The target is a DUF86 domain-containing protein from Methanobrevibacter sp.

Target sequence: MIDKNATESMEQAVCYELRNIIKEHGAFYNSEHEGYAILLEEVEELKESVDVIQRYLSDLWTNIRNNEIKNINLDGIGNWARSAAEEAIQVAAVSEKFLSSVNKNTL

Starting nanobody, numbered sequentially along the chain: QVQLQESGGGLVQAGGSLRLSCAASGSISGRRSITWYRQAPGKQREWVATMRRRGTAGYASSVEGRFTLSRDNAKNTVYLQMNSLKPEDTAVYYCNLYRGGEDYWGQGTQVTVSS

In silico complex, binder last:
């Protein structure tokens, strides 16, 4: 489990991003269909970031097996892991906005 | 629906350059991650590069340092600048977008690098 301070920093990033989304697009989705569509887009972008990490891993394995050690692209893996973290923060923020939209309609 | 159209392929001498374009139609498609693949005759399709909607780019080791992605969001277009081309870069180049559980492919553009 990562450090408590790092966990709190992640939660702050989610809160900050939620505030930015609300500033740009309003506090609530207009419908459950809109909420789902936006959430789906963020999840698919997260998936793409993970897929790129896997493509870097496949390249790495090929170079290792062939004894053709080019610059091992760990920088690429690390950079795309950060991209995946950014998309995960977006997923979390969008899901909170969606939950707020649903709760507004049921209260 | 999303439609993708590649352009910019052609015949070039080794050491030369080409710039491929992937134009997307649809209001959201140009704001998604776009991936380039290539396929040479008799070979499996291979990943070339991915451009994230926020500008981060990743490249296969075989092309890193020679190929560069860029994006023009106003035109809904991703460009693949290919420098220092080699005969082994000869292939049909495809752009791809994944959206709503579906893969969208262009028709492909032929790149031929002569020695």
């Amino acid at each position: 489990m990562i450090d408590k301070n790092a966990t709190e920093s992640m939660e702050q990033a989610v809160c900050y991003e939620l505030r930015n989304i609300i500033k740009e697009h309003g506090a609530f989705y207009n419908s459950e269909h809109e909420g789902y569509a936006i959430l789906l887009e963020e999840v698919e972008e997260l998936k793409e970031s993970v897929d790129v990490i896997q493509r870097y891993l496949s390249d790495l394995w090929t170079n290792i097996r062939n004894n053709e050690i080019k610059n091992i692209n760990l920088d690429g893996i690390g950079n795309w892991a950060r991209s995946a973290a950014e998309e995960a923060i977006q997923v979390a923020a969008v899901s909170e906005k969606f939950l707020s939209s649903v709760n507004k309609n049921t209260l | 629906q999303v439609q993708l159209q590649e352009s910019g392929g052609g015949l070039v001498q080794a050491g030369g350059s080409l710039r491929l374009s992937c134009a997307a139609s649809g209001s959201i498609s140009g704001r998604r991650s776009i991936t380039w693949y290539r396929q040479a005759p008799g070979k499996q399709r291979e990943w070339v590069a991915t451009m994230r909607r926020r500008g981060t780019a990743g490249y296969a080791s075989s092309v890193e340092g020679r190929f560069t992605l860029s994006r023009d969001n106003a035109k809904n277009t991703v460009y693949l600048q290919m420098n220092s081309l080699k005969p082994e870069d000869t292939a049909v180049y495809y752009c791809n977008l994944y959206r709503g559980g579906e893969d969208y492919w262009g028709q492909g553009t032929q790149v031929t690098v002569s020695s």

All structures and binding outcomes here come from computer predictions, with nothing measured.

What happens with I28F, which enlarges a CDR1 isoleucine that has no steady contact with the target? The predicted binding is essentially unchanged, so the starting design remains the parent sequence, the best so far and the basis for the next step. Phe28 makes no lasting contact either, which probably leaves its ring with nothing to contribute.

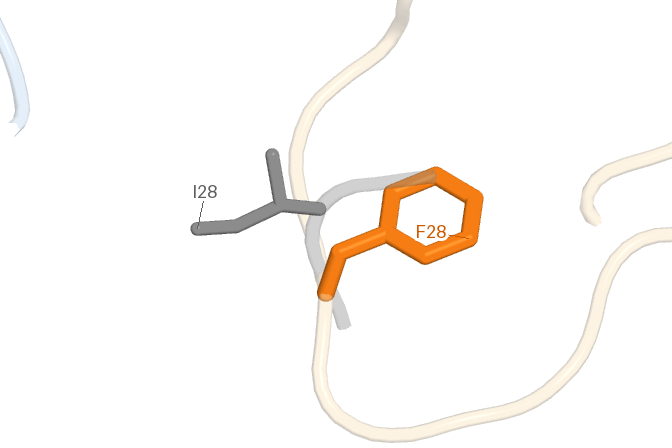
I28F with the old binder overlaid on the new pose and no target residue near enough to draw; close-ups show the old side chain gray, the new one orange and target residues blue. The close-ups each come from a single predicted structure, whose polar contacts are dashed; the description keeps to bonds found in a majority of the models.

The binder's Tyr59, in CDR2, forms a backbone hydrogen bond with the target's Tyr56, so how does Y59M fare? The calculation is indifferent, and tyrosine stays. Met59 keeps the bond, which needs no particular side chain. Elsewhere, the binder's Arg53 gains a salt bridge to the target's Glu41, without evident benefit.

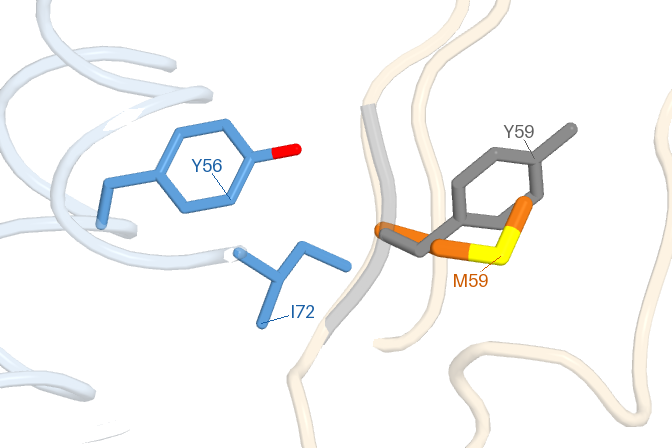
Y59M, with the target's Tyr56 and Ile72.

Thr56 of CDR2 rests against the target's Trp80. What comes of T56V, which trades its hydroxyl for a methyl group? There is no predicted gain or loss, and the parent sequence stands. Val56 lies against the same tryptophan, suggesting that a small branched side chain is enough here.

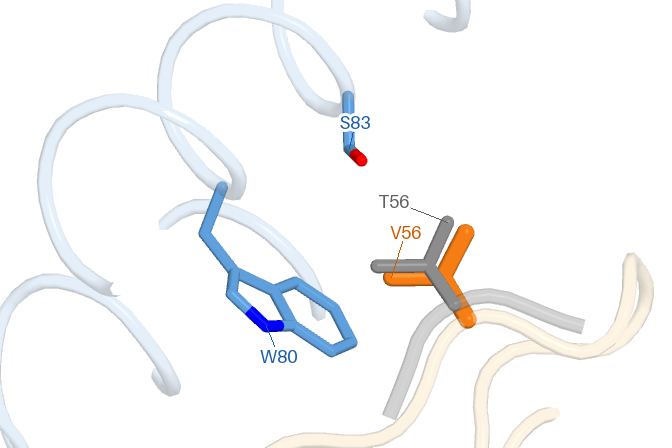
T56V, with the target's Trp80 and Ser83.

Next door, the binder's Ala57 only grazes the target's Trp80. What does A57T do? It brings a predicted gain and becomes part of the parent sequence. Thr57 forms a backbone hydrogen bond with Trp80. Threonine favors an extended backbone, so it may hold this stretch of CDR2 in a position to make that bond.

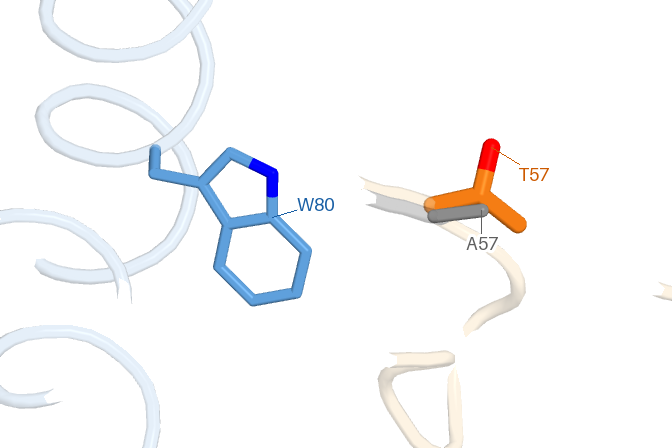
A57T, with the target's Trp80.

In CDR3, Tyr98 lies against the target's Glu44, Lys47 and Glu48. How is Y98L received? It is disfavored by the calculation and dropped. Leu98 touches only Glu44, and a purely hydrocarbon side chain without a flat ring may be a poor match for this charged stretch of helix.

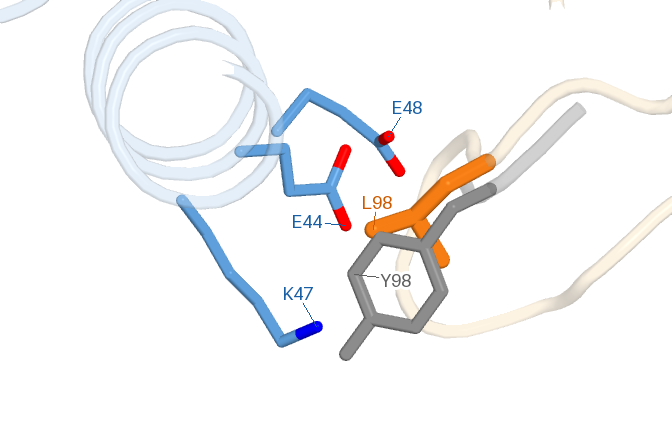
Y98L, with the target's Glu44, Lys47 and Glu48.

Gly101, also in CDR3, hydrogen-bonds through its backbone to the target's Glu44. What follows from G101E? The result is a large predicted loss, and glycine is kept. The variant cannot be placed reliably on the target, so its contacts are unknown. An acid beside Glu44 could be repelled, but any side chain might crowd so close an approach.

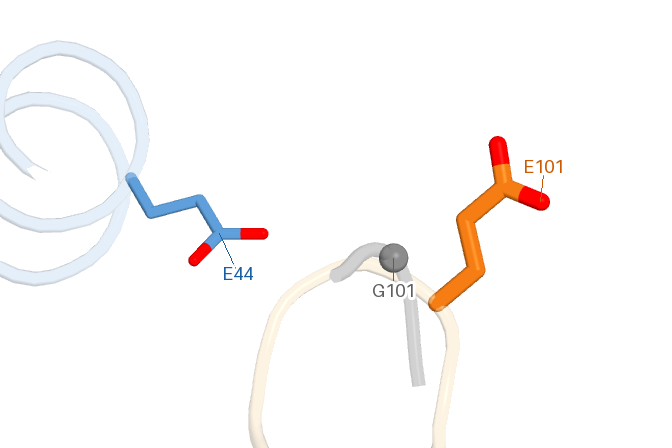
G101E, with the target's Glu44.

The binder's Arg99, in the same loop, just brushes the target's Glu44. Does R99F make a difference? The prediction stays level, and the substitution is not adopted. Phe99 is just as marginally in contact, so the positive charge appears dispensable in this design.

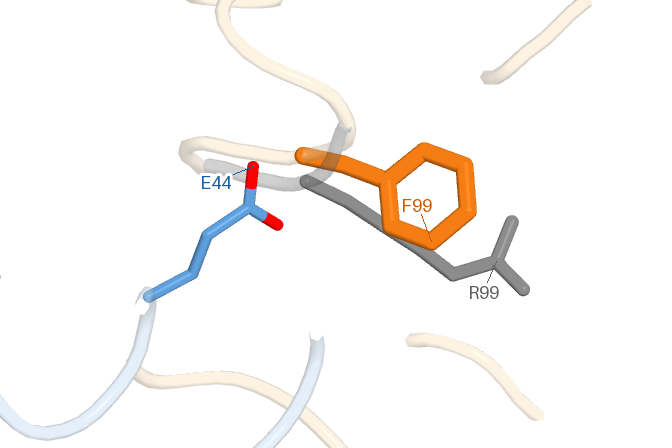
R99F, with the target's Glu44.

What about G100V, at the CDR3 glycine just before Gly101, whose backbone also bonds to the target's Glu44? The calculation strongly disfavors it, and the parent sequence is retained. No dependable pose emerges. Glycine can adopt backbone angles that are difficult for valine, so the loop may no longer be able to turn toward Glu44.

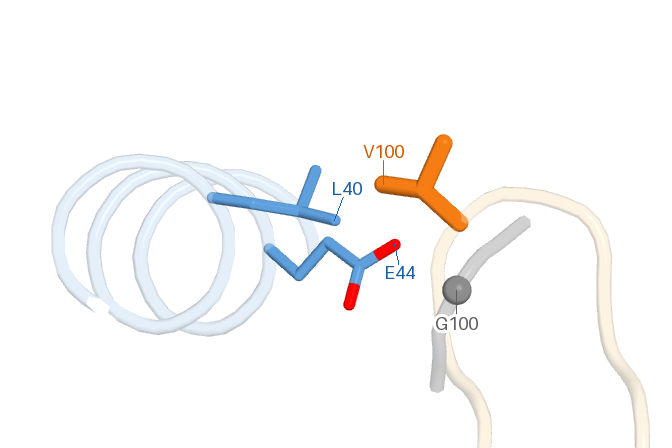
G100V overlaid on the earlier design's pose, with the target's Leu40 and Glu44.

G101L puts an uncharged side chain on the binder's Gly101, again at the backbone bond to the target's Glu44. How does that turn out? It gives a large predicted loss and is discarded, with the binding pose left uncertain. Since leucine and glutamate both fare badly, charge alone cannot be the explanation. The position more likely needs glycine's small size or flexibility.

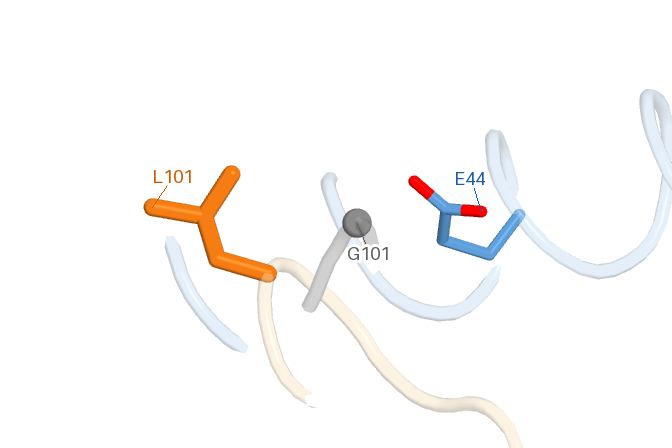
G101L, with the target's Glu44.

In the current parent sequence, Thr56 touches the target's Trp80 and also hydrogen-bonds to its Ser83. What is the effect of T56D? A predicted loss follows, so threonine remains.

Asp56 keeps the Trp80 contact but not the Ser83 bond. The binder's Ser33 loses its bonds to Glu45, and its Arg52 loses the bond to Ser83's backbone, while framework residues Thr35 and Trp47 gain contacts with the target's Arg55 and Asp59, respectively. Valine was tolerated earlier without a hydroxyl, so the likelier trouble is a negative charge near an acidic surface.

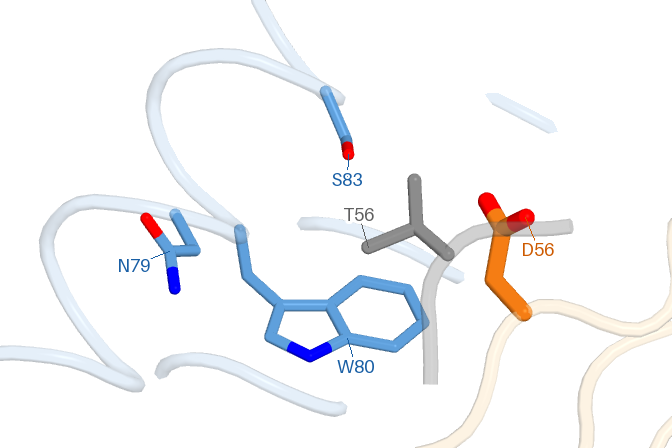
T56D, with the target's Asn79, Trp80 and Ser83.

Where does Y98H lead, given that the binder's Tyr98 spans the target's Glu44, Lys47 and Glu48? It comes out about even in the calculation, and tyrosine is kept. His98 touches only Glu44, just as leucine did, so reduced contact alone does not explain leucine's result. A flat, polar ring may suit the site better. New contacts, from the binder's Arg32 to Glu45 and its Arg99 to Glu41, may also compensate.

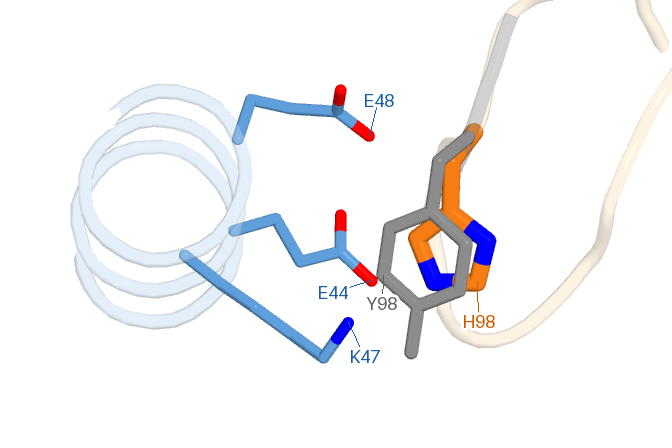
Y98H, with the target's Glu44, Lys47 and Glu48.

Y59F removes the hydroxyl from the binder's Tyr59, whose backbone bonds to the target's Tyr56. Does the prediction move? It holds steady, leaving the parent sequence as it was. Phe59 preserves the bond, as expected for a contact made by the main chain.

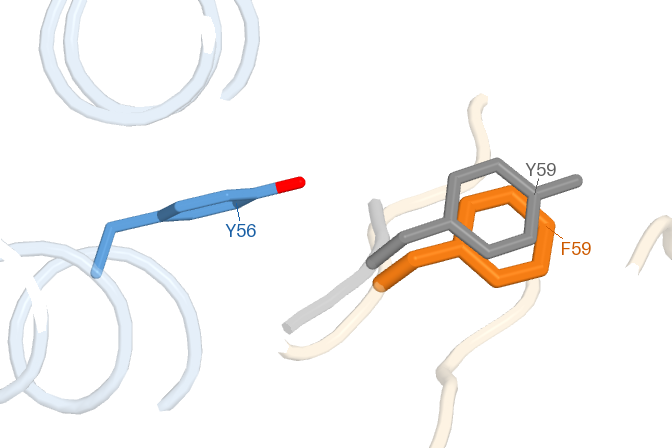
Y59F, with the target's Tyr56.

Arg52 of CDR2 lies against the target's Trp80, Ser83 and Glu87, hydrogen-bonds to the backbone of Ser83, and forms salt bridges with Glu86 and Glu87. What does R52P bring? This step is a predicted loss and is set aside.

Pro52 retains only the Trp80 contact. The binder's Ser33 lets go of Glu45 and its Thr56 leaves Trp80, although its Thr35, Arg53 and Arg54 find new partners in Arg55, Glu45 and Glu42, respectively. Proline cannot donate a hydrogen bond and constrains the backbone, so it may distort the loop and shift the fit.

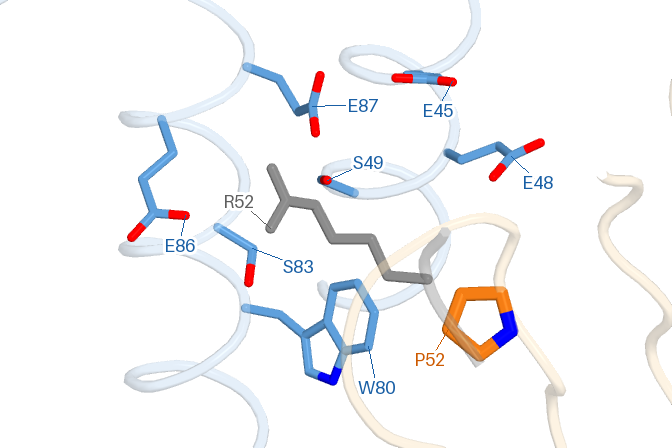
R52P, with the target's Glu45, Glu48, Ser49, Trp80, Ser83, Glu86 and Glu87.

How does the binder respond to R99Q, at the CDR3 arginine that scarcely reaches the target's Glu44? The substitution is disfavored by the calculation, so arginine stays. The variant has no trustworthy pose. Phenylalanine also removed the charge and was tolerated, and the contacts do not explain the difference.

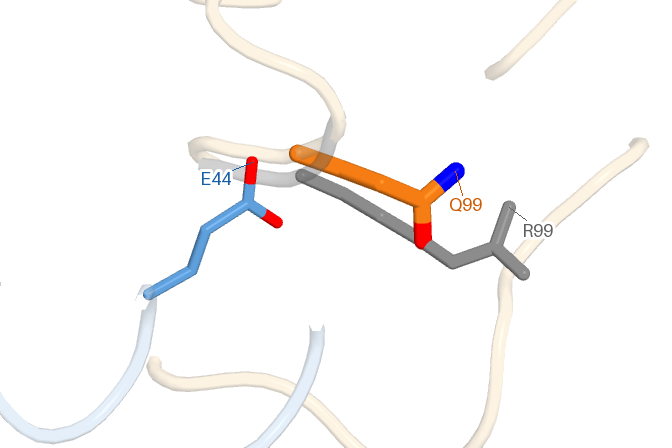
R99Q, with the target's Glu44.

The binder's Arg53, in CDR2, forms salt bridges with the target's Glu41, Glu42 and Glu87 and leans on Glu45. What happens with R53H? The predicted loss is large, and the substitution goes no further. The complex cannot be modelled with confidence. Histidine is shorter and mostly neutral, so it probably cannot stand in for arginine within this cluster of acids.

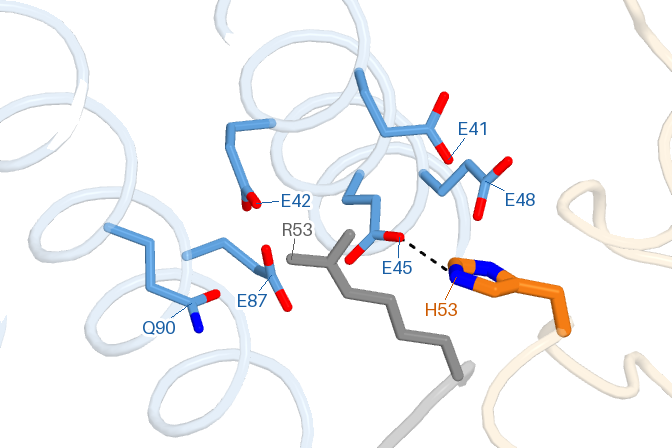
R53H, with the target's Glu41, Glu42, Glu45, Glu48, Glu87 and Gln90.

And R52N, which replaces the binder's arginine that contacts the target's Trp80 and Ser83 and pairs with Glu86 and Glu87? The calculation strongly favors it, and it joins A57T in the parent sequence.

Asn52 sits against Trp80 and hydrogen-bonds to Ser83. The binder's Arg54 now touches Glu86 and forms a salt bridge with it, and its Arg32 settles against Glu45. A shorter side chain may relieve crowding among the consecutive CDR2 arginines, letting Arg54 take over Glu86. Proline also removed the charge, but asparagine keeps a bond to Ser83 and leaves the backbone freer, which could account for the opposite outcomes.

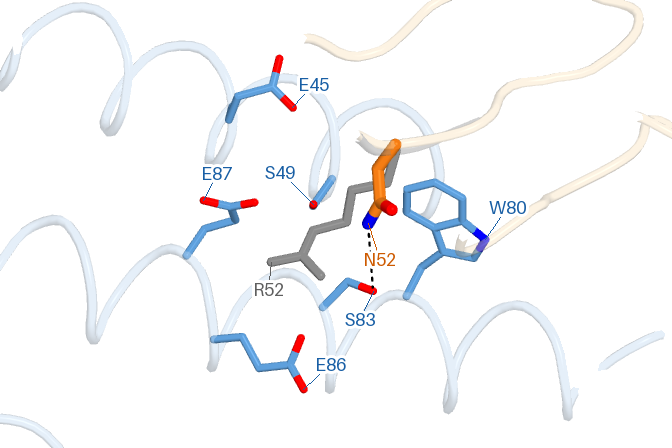
R52N, with the target's Glu45, Ser49, Trp80, Ser83, Glu86 and Glu87.

In this new parent sequence, Tyr59 still bonds through its backbone to the target's Tyr56. What does Y59N change? The predicted binding is much the same, and the step is not carried forward. Asn59 keeps the backbone bond. The binder's Ser61 adds a hydrogen bond to Asp59 of the target and its Glu64 meets Ile72, while its Arg99 loses a salt bridge to Glu41. The side chain at 59 again seems to matter little.

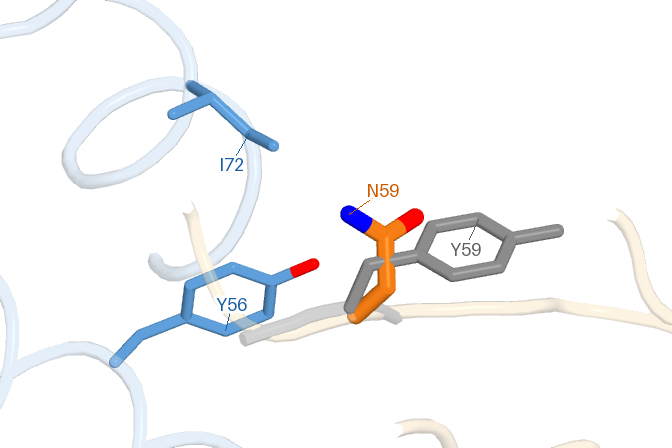
Y59N, with the target's Tyr56 and Ile72.

Ser33 of CDR1 hydrogen-bonds to the target's Glu45 through both backbone and side chain, and touches Glu48. How does S33R fare among these acids? It produces a large predicted loss, and serine is retained.

Arg33 forms a salt bridge with Glu45 and still touches Glu48, but serine's hydrogen bonds are gone, and the neighboring Arg32 loses its hold on Glu44 and Glu45. New contacts from the binder's Arg53 to Glu41 and its Glu64 to Ile72 do not make up for this. The long side chain probably displaces a neighbor that was already well paired.

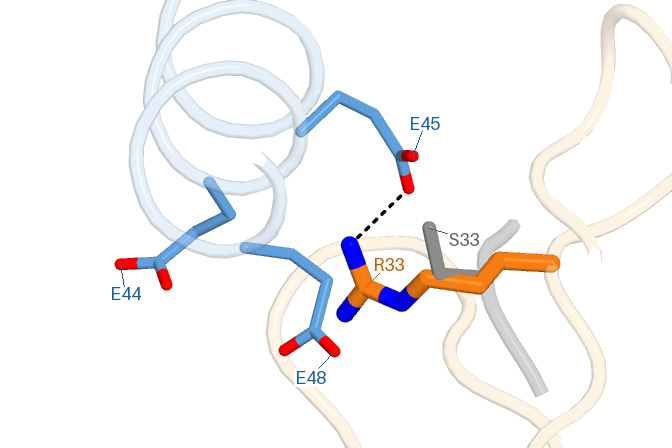
S33R, with the target's Glu44, Glu45 and Glu48.

The best design overall carries R52N and A57T. It shows a large predicted gain over the start, and its interface is modelled with confidence.

Final sequence: QVQLQESGGGLVQAGGSLRLSCAASGSISGRRSITWYRQAPGKQREWVATMNRRGTTGYASSVEGRFTLSRDNAKNTVYLQMNSLKPEDTAVYYCNLYRGGEDYWGQGTQVTVSS

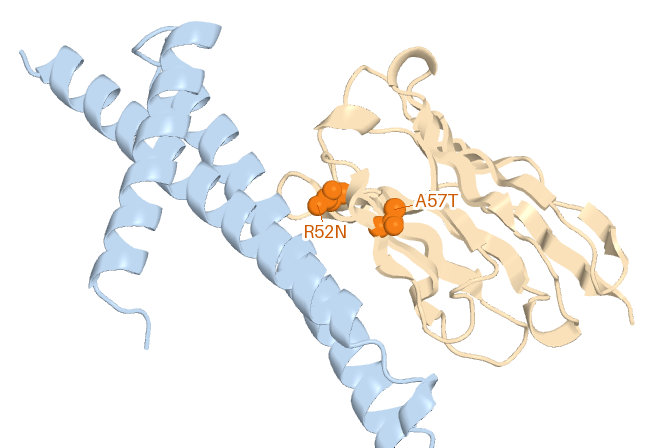
The whole final complex, with the target pale blue, the binder pale orange and the side chains that differ from the start as orange spheres.

For this target, the predictions favor a binder that meets the acidic helices with well-placed arginines: Arg32 at the target's Glu44 and Glu45, Arg53 at Glu42 and Glu87, and Arg54 at Glu86 and Glu87. Of these, only Arg53 is probed directly by substitution. Small residues supply the close contacts, with Ser33 bonding to Glu45 and the backbones of Gly100 and Gly101 to Glu44.

Around the target's Trp80 and Ser83, the calculation prefers asparagine at binder position 52, a small neutral side chain at 56 and threonine at 57. Position 98 does best with a polar aromatic ring, while 59 works through its backbone and accepts varied side chains. The framework's Tyr37 and Trp47, both left unchanged, meet the target around Arg55.

The predictions argue against side chains at 100 or 101, an acid at 56, proline at 52, histidine at 53, leucine at 98 and glutamine at 99. They also caution against adding positive charge wherever the target is acidic, since the modelled binding is much better without arginine at either 33 or 52.